# Mutations in an antibody Fv against a DinI-like protein

The starting design was an antibody Fv modelled against a DinI-like family protein from Enterobacterales.

Target sequence: MLNIDIKFTERDIQGMPKGSMSALEKEIIKKIGIRYSDMILRVRKSSSQGINISGVKGEEKKQVMKAIEKIWEDDSWLPL

Starting design: VH: QVQLKESGPGLVAPSQSLSITCTVSGFSLLLYYVNWVRQPPEKGLEWLGMIGPSGTTTYNSALKSRLSITKDNSKSQVFLKMNSLQTDDTARYYCAMKVMLTAFDYWGQGTLVTVSA VL: NIMMTQSPSSLAVSAGEKVTMSCKSSQSLLNPNSGRNRLAWYQQKPGQSPKLLIYWASTRYSGVPDRFTGSGSGTDFTLTINSVQTEDLAVYYCHQYYDGHTFGGGTKLEIK

Computed backbone of the complex, before any changes:
């Protein structure tokens, strides 16, 4: 079972367009959730920032990280 | 609290190599891009290259034959190496961080590197 | 290899005046997929690191005063400071992040 936990600080959130965390959650479900239909995803505010990917290993984990990186590089899903 | 701090040699002789370390605290190199930018004294900013969350690198095409960017995620460190230094490589060298959605929103204080015979 | 040209190279104004500065790119910075221009503006005060002001050509970064306004699209971009304050003494740089990264040569703002 794939688990993705993405944490942003208040400062990170203030540097993004309003609604960006909800938009990121939807985009990850759209791009990654199709292959991992039972995926657990959290995109949340925290006192520290980070990303944790668990429930997959080796090359499969690498491919999930690359898919997330492609989402990072694309500004088409971000709110106006 | 997010911080970037550059550490470099200060003075380097011509034809030698430069090594600079960017130490990052308060964020994960698995989430952000780190960029290297330099600024010669009283001149503008020049982008050198970057390293992404997956370790993919991209370089300024004019400089790429002399540059290498690597990182150690466990130590939260990014490394810049530049070969074949000349006096016009004298500059303040910055590391700067890009949130995935924006331009460079965090910058170190920079470290001055002087290339002198 | 997108070239960035800023003008003027320097200017001086009195506090409270409106300032406009130009940034032009050799290629369009408009991402057709998102409709966004991949253009940023930075402020660098003397002895300090650059500070992000504007991204996507017109989106103000968090904490940036609303007197700073970015505008333009494609190849022609403008930074406007509607009522210059004494603390706005700096060099202002534009930055393209459409293909690689290129900074403009800067516009130095002085306060009379």
């Amino acid at each position: 079972m794939l688990n993705i936990d993405i944490k942003f600080t208040e400062r990170d959130i203030q540097g993004m367009p309003k609604g960006s965390m909800s938009a990121l959650e939807k985009e990850i479900i759209k791009k990654i959730g199709i292959r991992y239909s039972d995926m657990i995803l959290r995109v949340r505010k925290s006192s520290s920032q980070g990303i944790n990917i668990s429930g997959v290993k080796g090359e499969e984990k690498k491919q999930v990280m690359k898919a997330i990186e492609k989402i990072w590089e694309d500004d088409s899903w971000l709110p106006l | 609290q997010v911080q970037l701090k550059e550490s470099g040699p200060g003075l380097v002789a011509p034809s030698q190599s430069l090594s600079i370390t960017c130490t990052v605290s308060g964020f994960s190199l698995l989430l952000y891009y780190v960029n290297w930018v330099r600024q010669p004294p009283e001149k503008g900013l020049e982008w050198l290259g970057m390293i992404g969350p997956s370790g993919t690198t991209t370089y300024n095409s004019a400089l790429k034959s002399r540059l290498s960017i690597t990182k150690d995620n466990s130590k939260s460190q990014v490394f810049l190496k530049m070969n074949s230094l000349q006096t016009d490589d004298t500059a303040r060298y910055y590391c700067a961080m890009k949130v995935m959605l924006t331009a460079f929103d965090y910058w170190g204080q920079g470290t001055l590197v002087t290339v002198s015979a | 290899n997108i070239m960035m040209t800023q003008s003027p190279s320097s200017l001086a104004v009195s506090a409270g005046e409106k300032v406009t500065m130009s940034c032009k790119s050799s290629q369009s910075l408009l991402n057709p997929n998102s409709g966004r221009n991949r253009l940023a503006w930075y402020q660098q005060k003397p002895g300090q690191s650059p500070k992000l002001l504007i991204y996507w050509a017109s989106t103000r970064y968090s904490g940036v005063p609303d007197r700073f306004t970015g505008s333009g699209s494609g190849t022609d971009f403008t930074l406007t400071i509607n009522s210059v304050q004494t603390e706005d003494l700096a060099v202002y740089y534009c930055h393209q992040y459409y293909d690689g990264h290129t900074f403009g040569g800067g516009t130095k703002l002085e306060i009379k």

All structures and binding effects described here were inferred by computation, not observed in experiments. HC and LC mark the binder's heavy and light chains, and residues without either label belong to the target. Numbering runs sequentially along each chain and follows no antibody scheme.

In the starting model, HC Met100 and HC Leu101 of CDR-H3 lay on a hydrophobic patch formed by target Phe8, Met16, Trp72, Trp77 and Leu78. CDR-H1 ran along Gln49 and reached Asp12 and Glu73, CDR-H2 met Glu69, and light-chain side chains surrounded Asp75.

## HC Thr102Ala + LC Ser62Ala

HC Thr102 in CDR-H3 only grazed Gly15, and LC Ser62 in CDR-L2 had no stable contact. The variant was predicted to bind about as tightly as the parent sequence, the best design so far, and was not kept. HC Ala102 lay clear of the target, LC Ala62 brushed Gln14, and HC Leu101 left Leu78. Neither original hydroxyl seemed important.

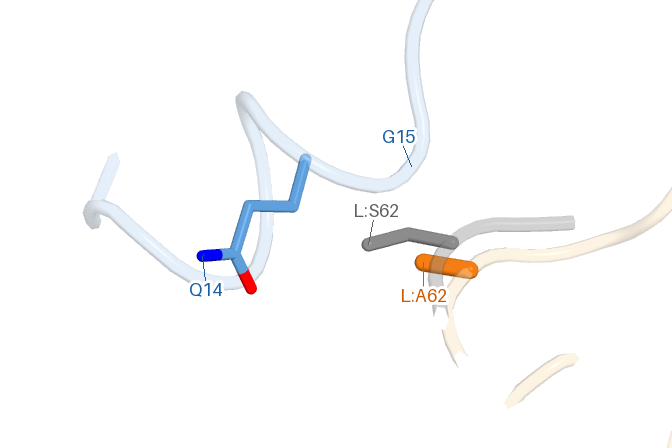
LC Ser62Ala beside target Gln14 and Gly15, with the old side chain gray, the new one orange and target residues blue. Throughout, dashed lines are the polar contacts of just the one model drawn; some don't hold up in repeat predictions, and the text doesn't count them.

## LC Arg36Lys + LC Arg38Leu

In CDR-L1, LC Arg36 hydrogen-bonded to the backbone of Asp75, Leu78 and Pro79, while LC Arg38 formed a salt bridge with Asp75. Predicted affinity fell sharply relative to the parent sequence. No reliable pose emerged. Leucine cannot pair with a carboxylate, so losing the salt bridge was a plausible cause, though not an isolated one.

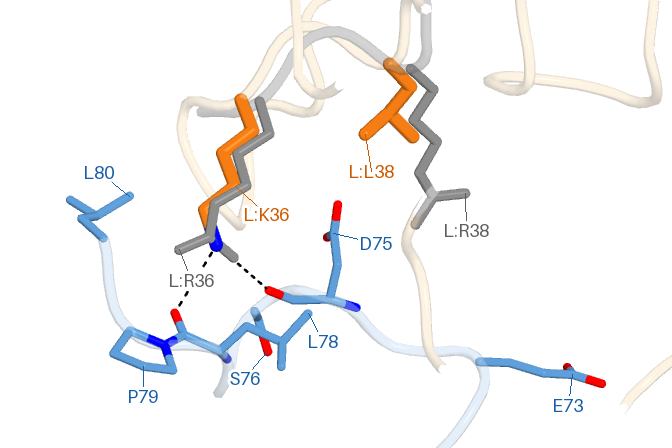
LC Arg36Lys + LC Arg38Leu with target Asp75, Leu78 and Pro79.

## HC Leu31Val + HC Ser54Asp

HC Leu31 in CDR-H1 rested against Gly50 and Trp72, and HC Ser54 in CDR-H2 hydrogen-bonded to Glu69. With both mutations made, binding was expected to be much poorer. The complex could not be modelled with confidence. Aspartate may have repelled Glu69, and valine may have been too short to preserve the packing.

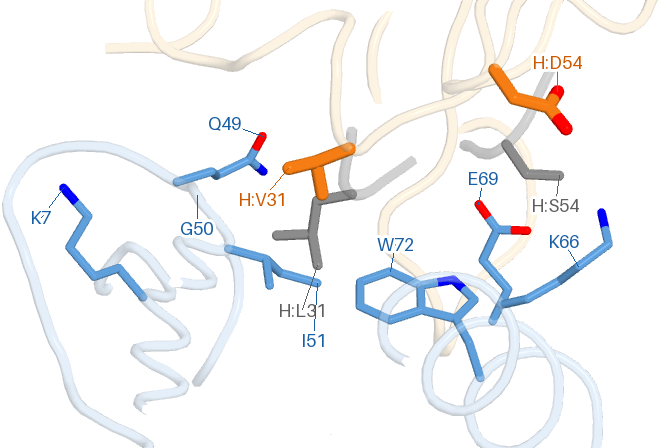
HC Leu31Val + HC Ser54Asp with target Gly50, Glu69 and Trp72.

## HC Tyr32Thr + HC Met100Ile

HC Tyr32 hydrogen-bonded to Asp12 and leaned on Gln49, while HC Met100 touched Phe8, Trp72 and Trp77. This variant was predicted to bind about as tightly as the parent sequence, which was retained. HC Thr32 made no lasting contact, and HC Ile100 kept Phe8 and Trp72 but not Trp77. The contacts did not explain why these losses were tolerated.

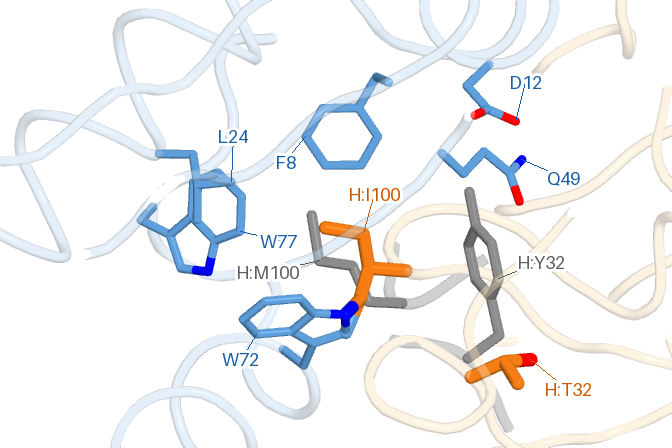
HC Tyr32Thr + HC Met100Ile with target Phe8, Asp12, Gln49, Trp72 and Trp77.

## HC Tyr33His + LC Tyr55Thr

HC Tyr33 lay against Glu73 and hydrogen-bonded to it, while the framework residue LC Tyr55 skimmed Gly15. Computed affinity stayed level, and the pair was dropped. HC His33 bonded to Glu69 instead, and LC Thr55 lost contact. One acidic partner had apparently substituted for another.

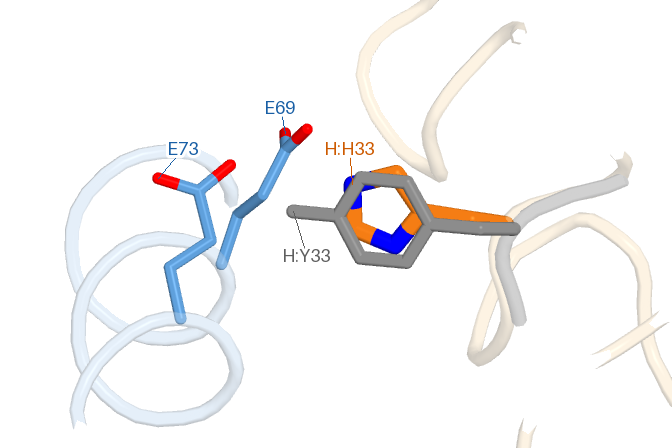
HC Tyr33His with target Glu69 and Glu73.

## HC Pro53His

HC Pro53 in CDR-H2 sat against Glu69. With histidine there, binding was expected to be comparable, so proline stayed. The larger ring also reached Met65, and new hydrogen bonds joined HC Tyr32 to Gln49 and HC Val99 to Trp72. These extra contacts brought no clear predicted benefit.

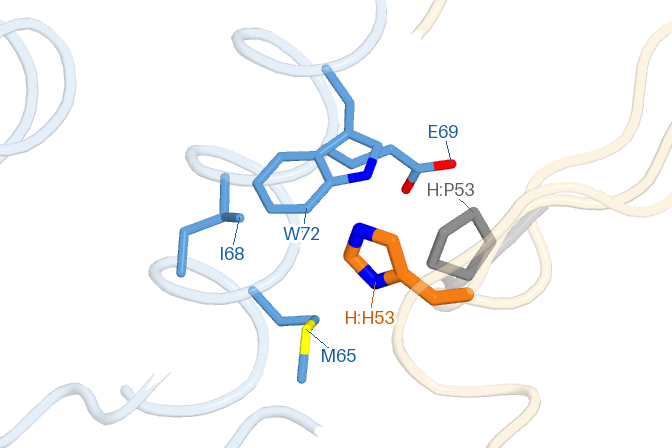
HC Pro53His with target Met65, Ile68, Glu69 and Trp72.

## HC Tyr32Ile + LC Arg36Glu

HC Tyr32 contacted Asp12 and Gln49, and LC Arg36 held the backbone of the target's C-terminal loop. The variant was predicted to bind far less tightly than the parent sequence. Its placement was uncertain. Glutamate cannot donate hydrogen bonds to backbone carbonyls, and its charge probably suited the surroundings of Asp75 poorly.

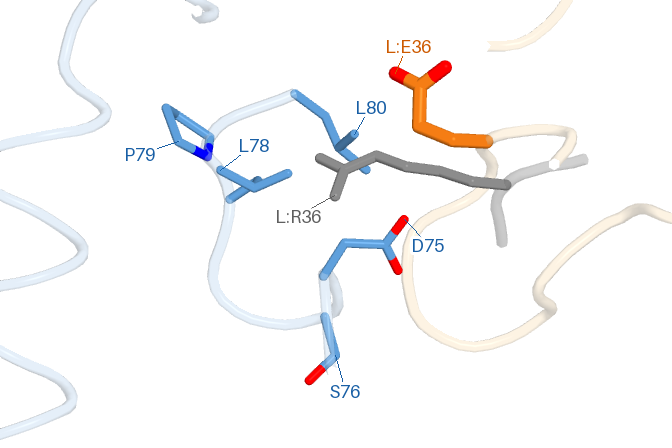
LC Arg36Glu with target Asp75, Leu78 and Pro79.

## HC Ser28His + HC Tyr32Thr

In CDR-H1, HC Ser28 made a backbone hydrogen bond with Gln49, and HC Tyr32 touched Gln49 and Asp12. Predicted affinity stayed level, leaving the parent sequence in place. HC His28 only grazed Gln49 and HC Thr32 disengaged, while HC Leu31 picked up Gln49. The tyrosine again appeared dispensable.

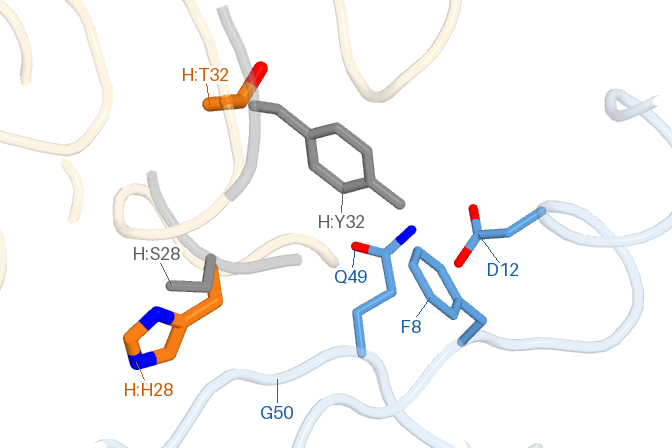
HC Ser28His + HC Tyr32Thr with target Asp12 and Gln49.

## HC Tyr32Ile + LC Arg36Ser

HC Tyr32 bonded to Asp12, and LC Arg36 to the backbone of Asp75, Leu78 and Pro79. With these mutations made, binding was expected to be poorer. No dependable pose was found, but serine was probably too short to reach that backbone. The loss was milder than with glutamate alongside the same HC Ile32, consistent with an added penalty for negative charge.

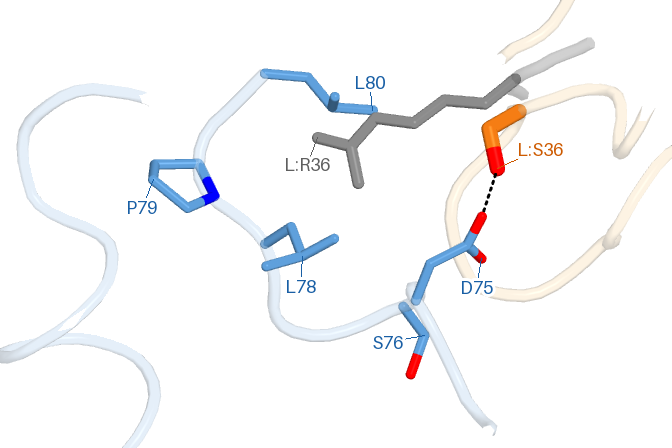
LC Arg36Ser with target Asp75, Leu78 and Pro79.

## HC Ser54Ala

HC Ser54 engaged Glu69 through side-chain and backbone hydrogen bonds. The alanine variant was predicted to bind more tightly and became the parent sequence. HC Ala54 kept the backbone bond and nestled against Met65, Lys66 and Glu69, while HC Thr56 gained a hydrogen bond to Glu69. A small nonpolar group seemed to fit this helix face better than a hydroxyl or the carboxylate tried earlier.

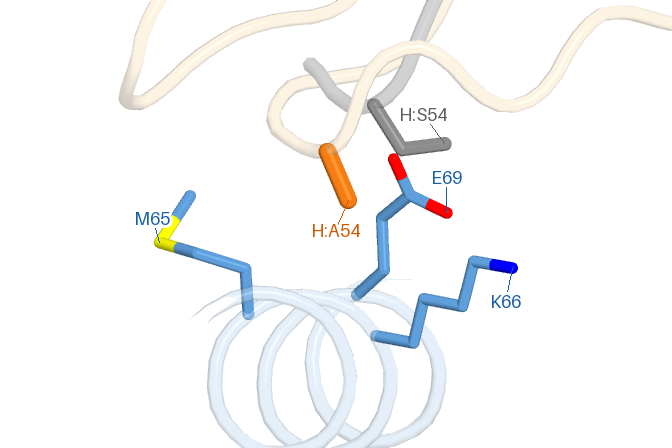
HC Ser54Ala with target Met65, Lys66 and Glu69.

## HC Leu101Arg + LC Arg36Lys

In the new parent sequence, HC Leu101 touched Trp72, Asp75, Trp77 and Leu78, and LC Arg36 bonded to the backbone of Asp75 and Pro79. Predicted affinity rose, and both mutations were carried forward.

HC Arg101 formed a salt bridge with Glu73 and a backbone-to-backbone bond with Trp72. LC Lys36 bonded to the backbone of Asp75 and Leu78 and lay against Leu80. Nearby, HC Met100 traded Phe8 for Leu78, and LC Trp56 lost its bond to Asp75. Added positive charge probably suited this acidic stretch, although neither mutation was tested alone. The tolerance of lysine here also pointed to LC Arg38Leu as the likelier cause of the earlier loss.

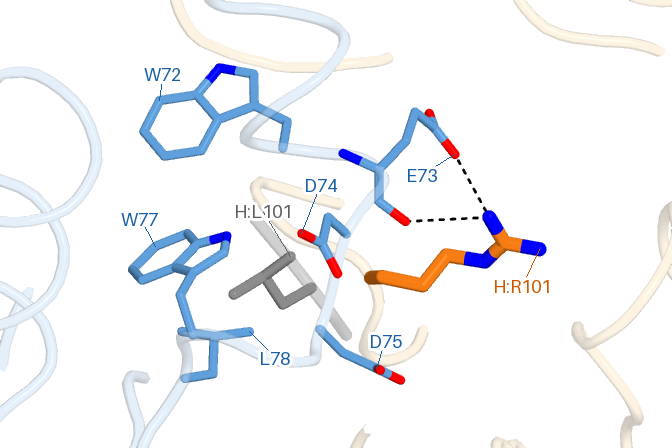
HC Leu101Arg with target Trp72, Glu73 and Asp75.

## HC Thr56Ser + LC Arg38Tyr

HC Thr56 hydrogen-bonded to Glu69, and LC Arg38 paired with Asp75. With both replaced, binding was expected to be much poorer. The model gave no trustworthy arrangement. Serine retains a hydroxyl whereas tyrosine removes the charge, so the missing salt bridge was again the main suspect.

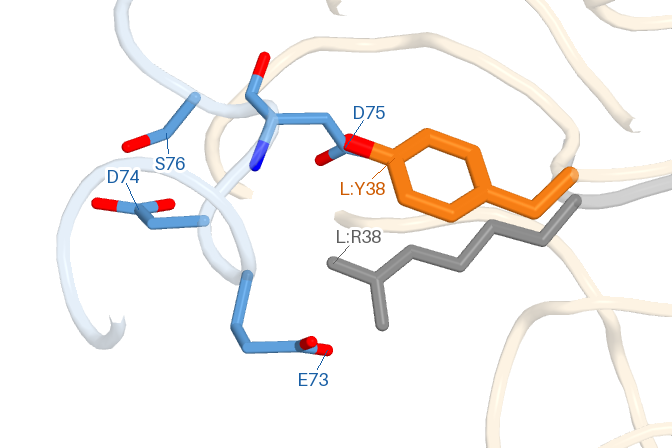
LC Arg38Tyr laid onto the earlier design's pose, with target Glu73, Asp74, Asp75 and Ser76.

## HC Met100Phe + HC Asp105Gln

In CDR-H3, HC Met100 rested on Met16, Trp77 and Leu78, while HC Asp105 had no persistent contact. The variant was predicted to bind far more tightly and became the parent sequence.

HC Phe100 kept those partners and added Leu24 and Trp72, and HC Gln105 hydrogen-bonded to the Gly15 backbone. Elsewhere, HC Val2 met Arg11, and HC Leu31 shifted its packing from Trp72 to Gln49. The aromatic ring probably filled the hydrophobic patch more completely than methionine or isoleucine had, though this design did not separate the two mutations.

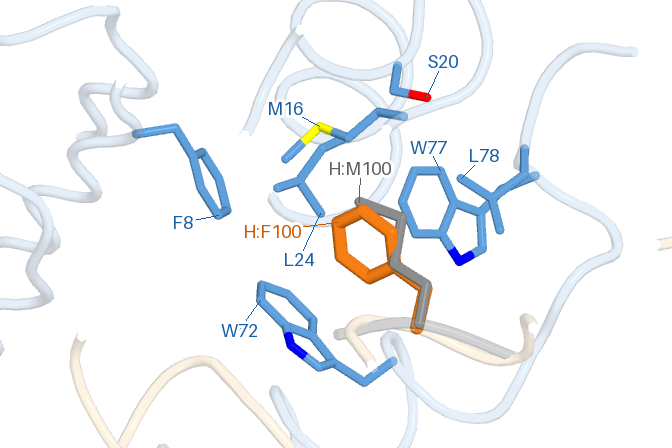
HC Met100Phe with target Met16, Leu24, Trp72, Trp77 and Leu78.

## HC Gly52Ile + LC Asn31Val

HC Gly52 in CDR-H2 lightly touched Glu69, and LC Asn31 in CDR-L1 hydrogen-bonded to Asp75. Computed affinity fell steeply relative to the parent sequence. LC Val31 lost that bond, and HC Ile52 gained nothing. HC Pro53 came away from Glu69, and HC Ala54 from Met65 and Lys66. Added bulk may have displaced CDR-H2 while valine deprived Asp75 of a donor.

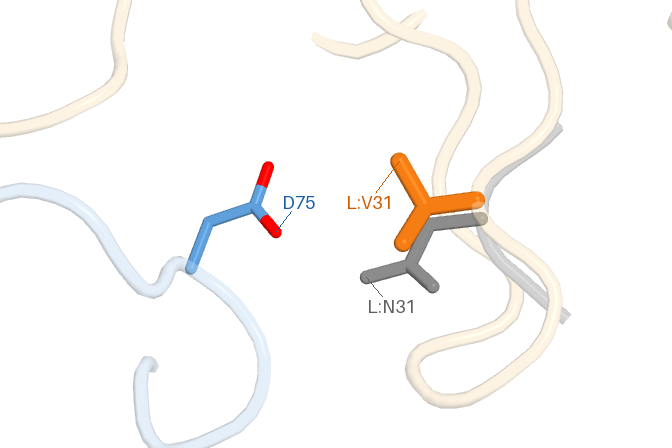
LC Asn31Val with target Asp75.

## HC Val99Leu + HC Thr102Leu

In CDR-H3, HC Val99 lay against Trp72, and HC Thr102 had no regular partner. With leucine at both positions, binding was expected to be better, and the pair was kept. HC Leu99 reached Phe8, and HC Leu102 covered Pro17 and Leu78. LC Trp56 gained Pro79, while LC Lys36 lost packing against Leu78. The longer nonpolar side chains plausibly buried more of the hydrophobic patch, but their separate shares were unknown.

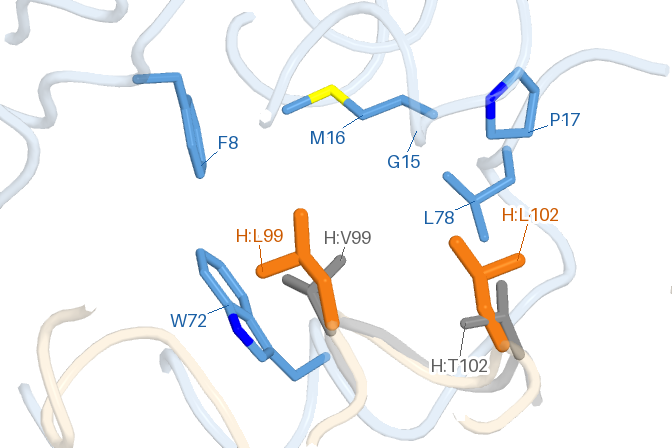
HC Val99Leu + HC Thr102Leu with target Phe8, Pro17, Trp72 and Leu78.

## HC Leu30Glu + HC Gln105Asp

HC Leu30 in CDR-H1 touched Ile51, and HC Gln105 bonded to the Gly15 backbone. The variant was predicted to bind about as tightly as the parent sequence and was not adopted. HC Glu30 only brushed Ile51 and Met65, HC Asp105 lost contact, and HC Gly26 gained a backbone bond with Gln49. Restoring aspartate at little apparent cost suggested that HC Phe100 had supplied most of the earlier gain.

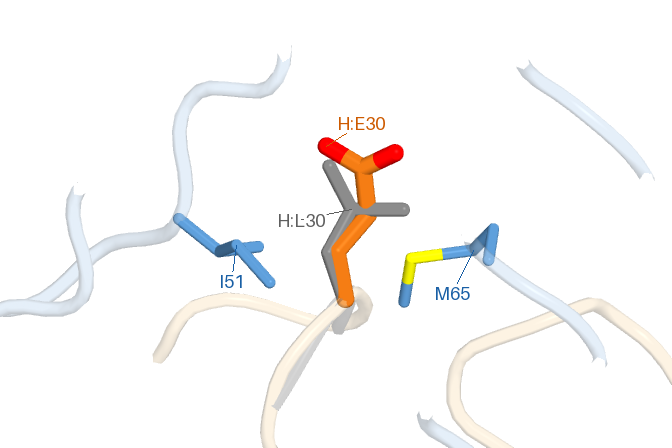
HC Leu30Glu with target Ile51 and Met65.

## The resulting design

The best design carried HC Ser54Ala + HC Val99Leu + HC Met100Phe + HC Leu101Arg + HC Thr102Leu + HC Asp105Gln + LC Arg36Lys. It was predicted to bind far more tightly than the starting design, with a confidently modelled interface.

Final sequence: VH: QVQLKESGPGLVAPSQSLSITCTVSGFSLLLYYVNWVRQPPEKGLEWLGMIGPAGTTTYNSALKSRLSITKDNSKSQVFLKMNSLQTDDTARYYCAMKLFRLAFQYWGQGTLVTVSA VL: NIMMTQSPSSLAVSAGEKVTMSCKSSQSLLNPNSGKNRLAWYQQKPGQSPKLLIYWASTRYSGVPDRFTGSGSGTDFTLTINSVQTEDLAVYYCHQYYDGHTFGGGTKLEIK

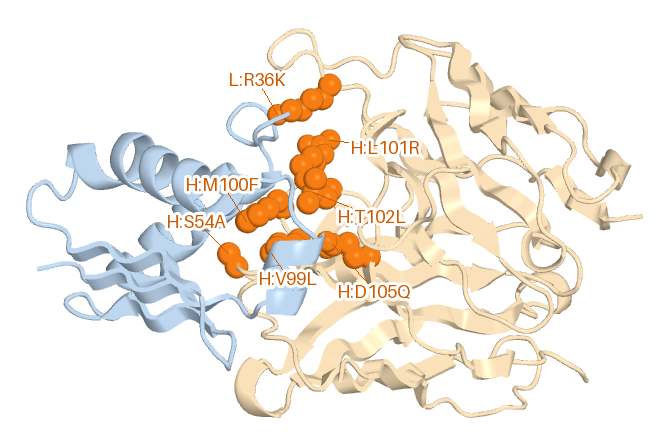
The whole final complex, with the target pale blue, the binder pale orange and side chains that differ from the start as orange spheres.

## What the predictions favored

The predictions favored a hydrophobic center with cationic and polar edges. In CDR-H3, this meant an aromatic ring at HC 100 among Phe8, Met16, Leu24, Trp72, Trp77 and Leu78, flanked by leucines at HC 99 and HC 102. Arginine at HC 101 matched Glu73.

Around Asp75, the models preferred arginine at LC 38, a hydrogen-bond donor at LC 31, and arginine or lysine at LC 36 to reach the loop backbone. Near Glu69 they preferred small residues, namely alanine at HC 54 and probably glycine at HC 52. HC 28, 30, 32, 33, 53 and 105 appeared more permissive.

The changes to avoid, inferred from paired mutations, were acidic residues at HC 54 or LC 36, shorter side chains at LC 36 and possibly HC 31, bulk at HC 52, and removal of the Asp75 partners at LC 31 or LC 38.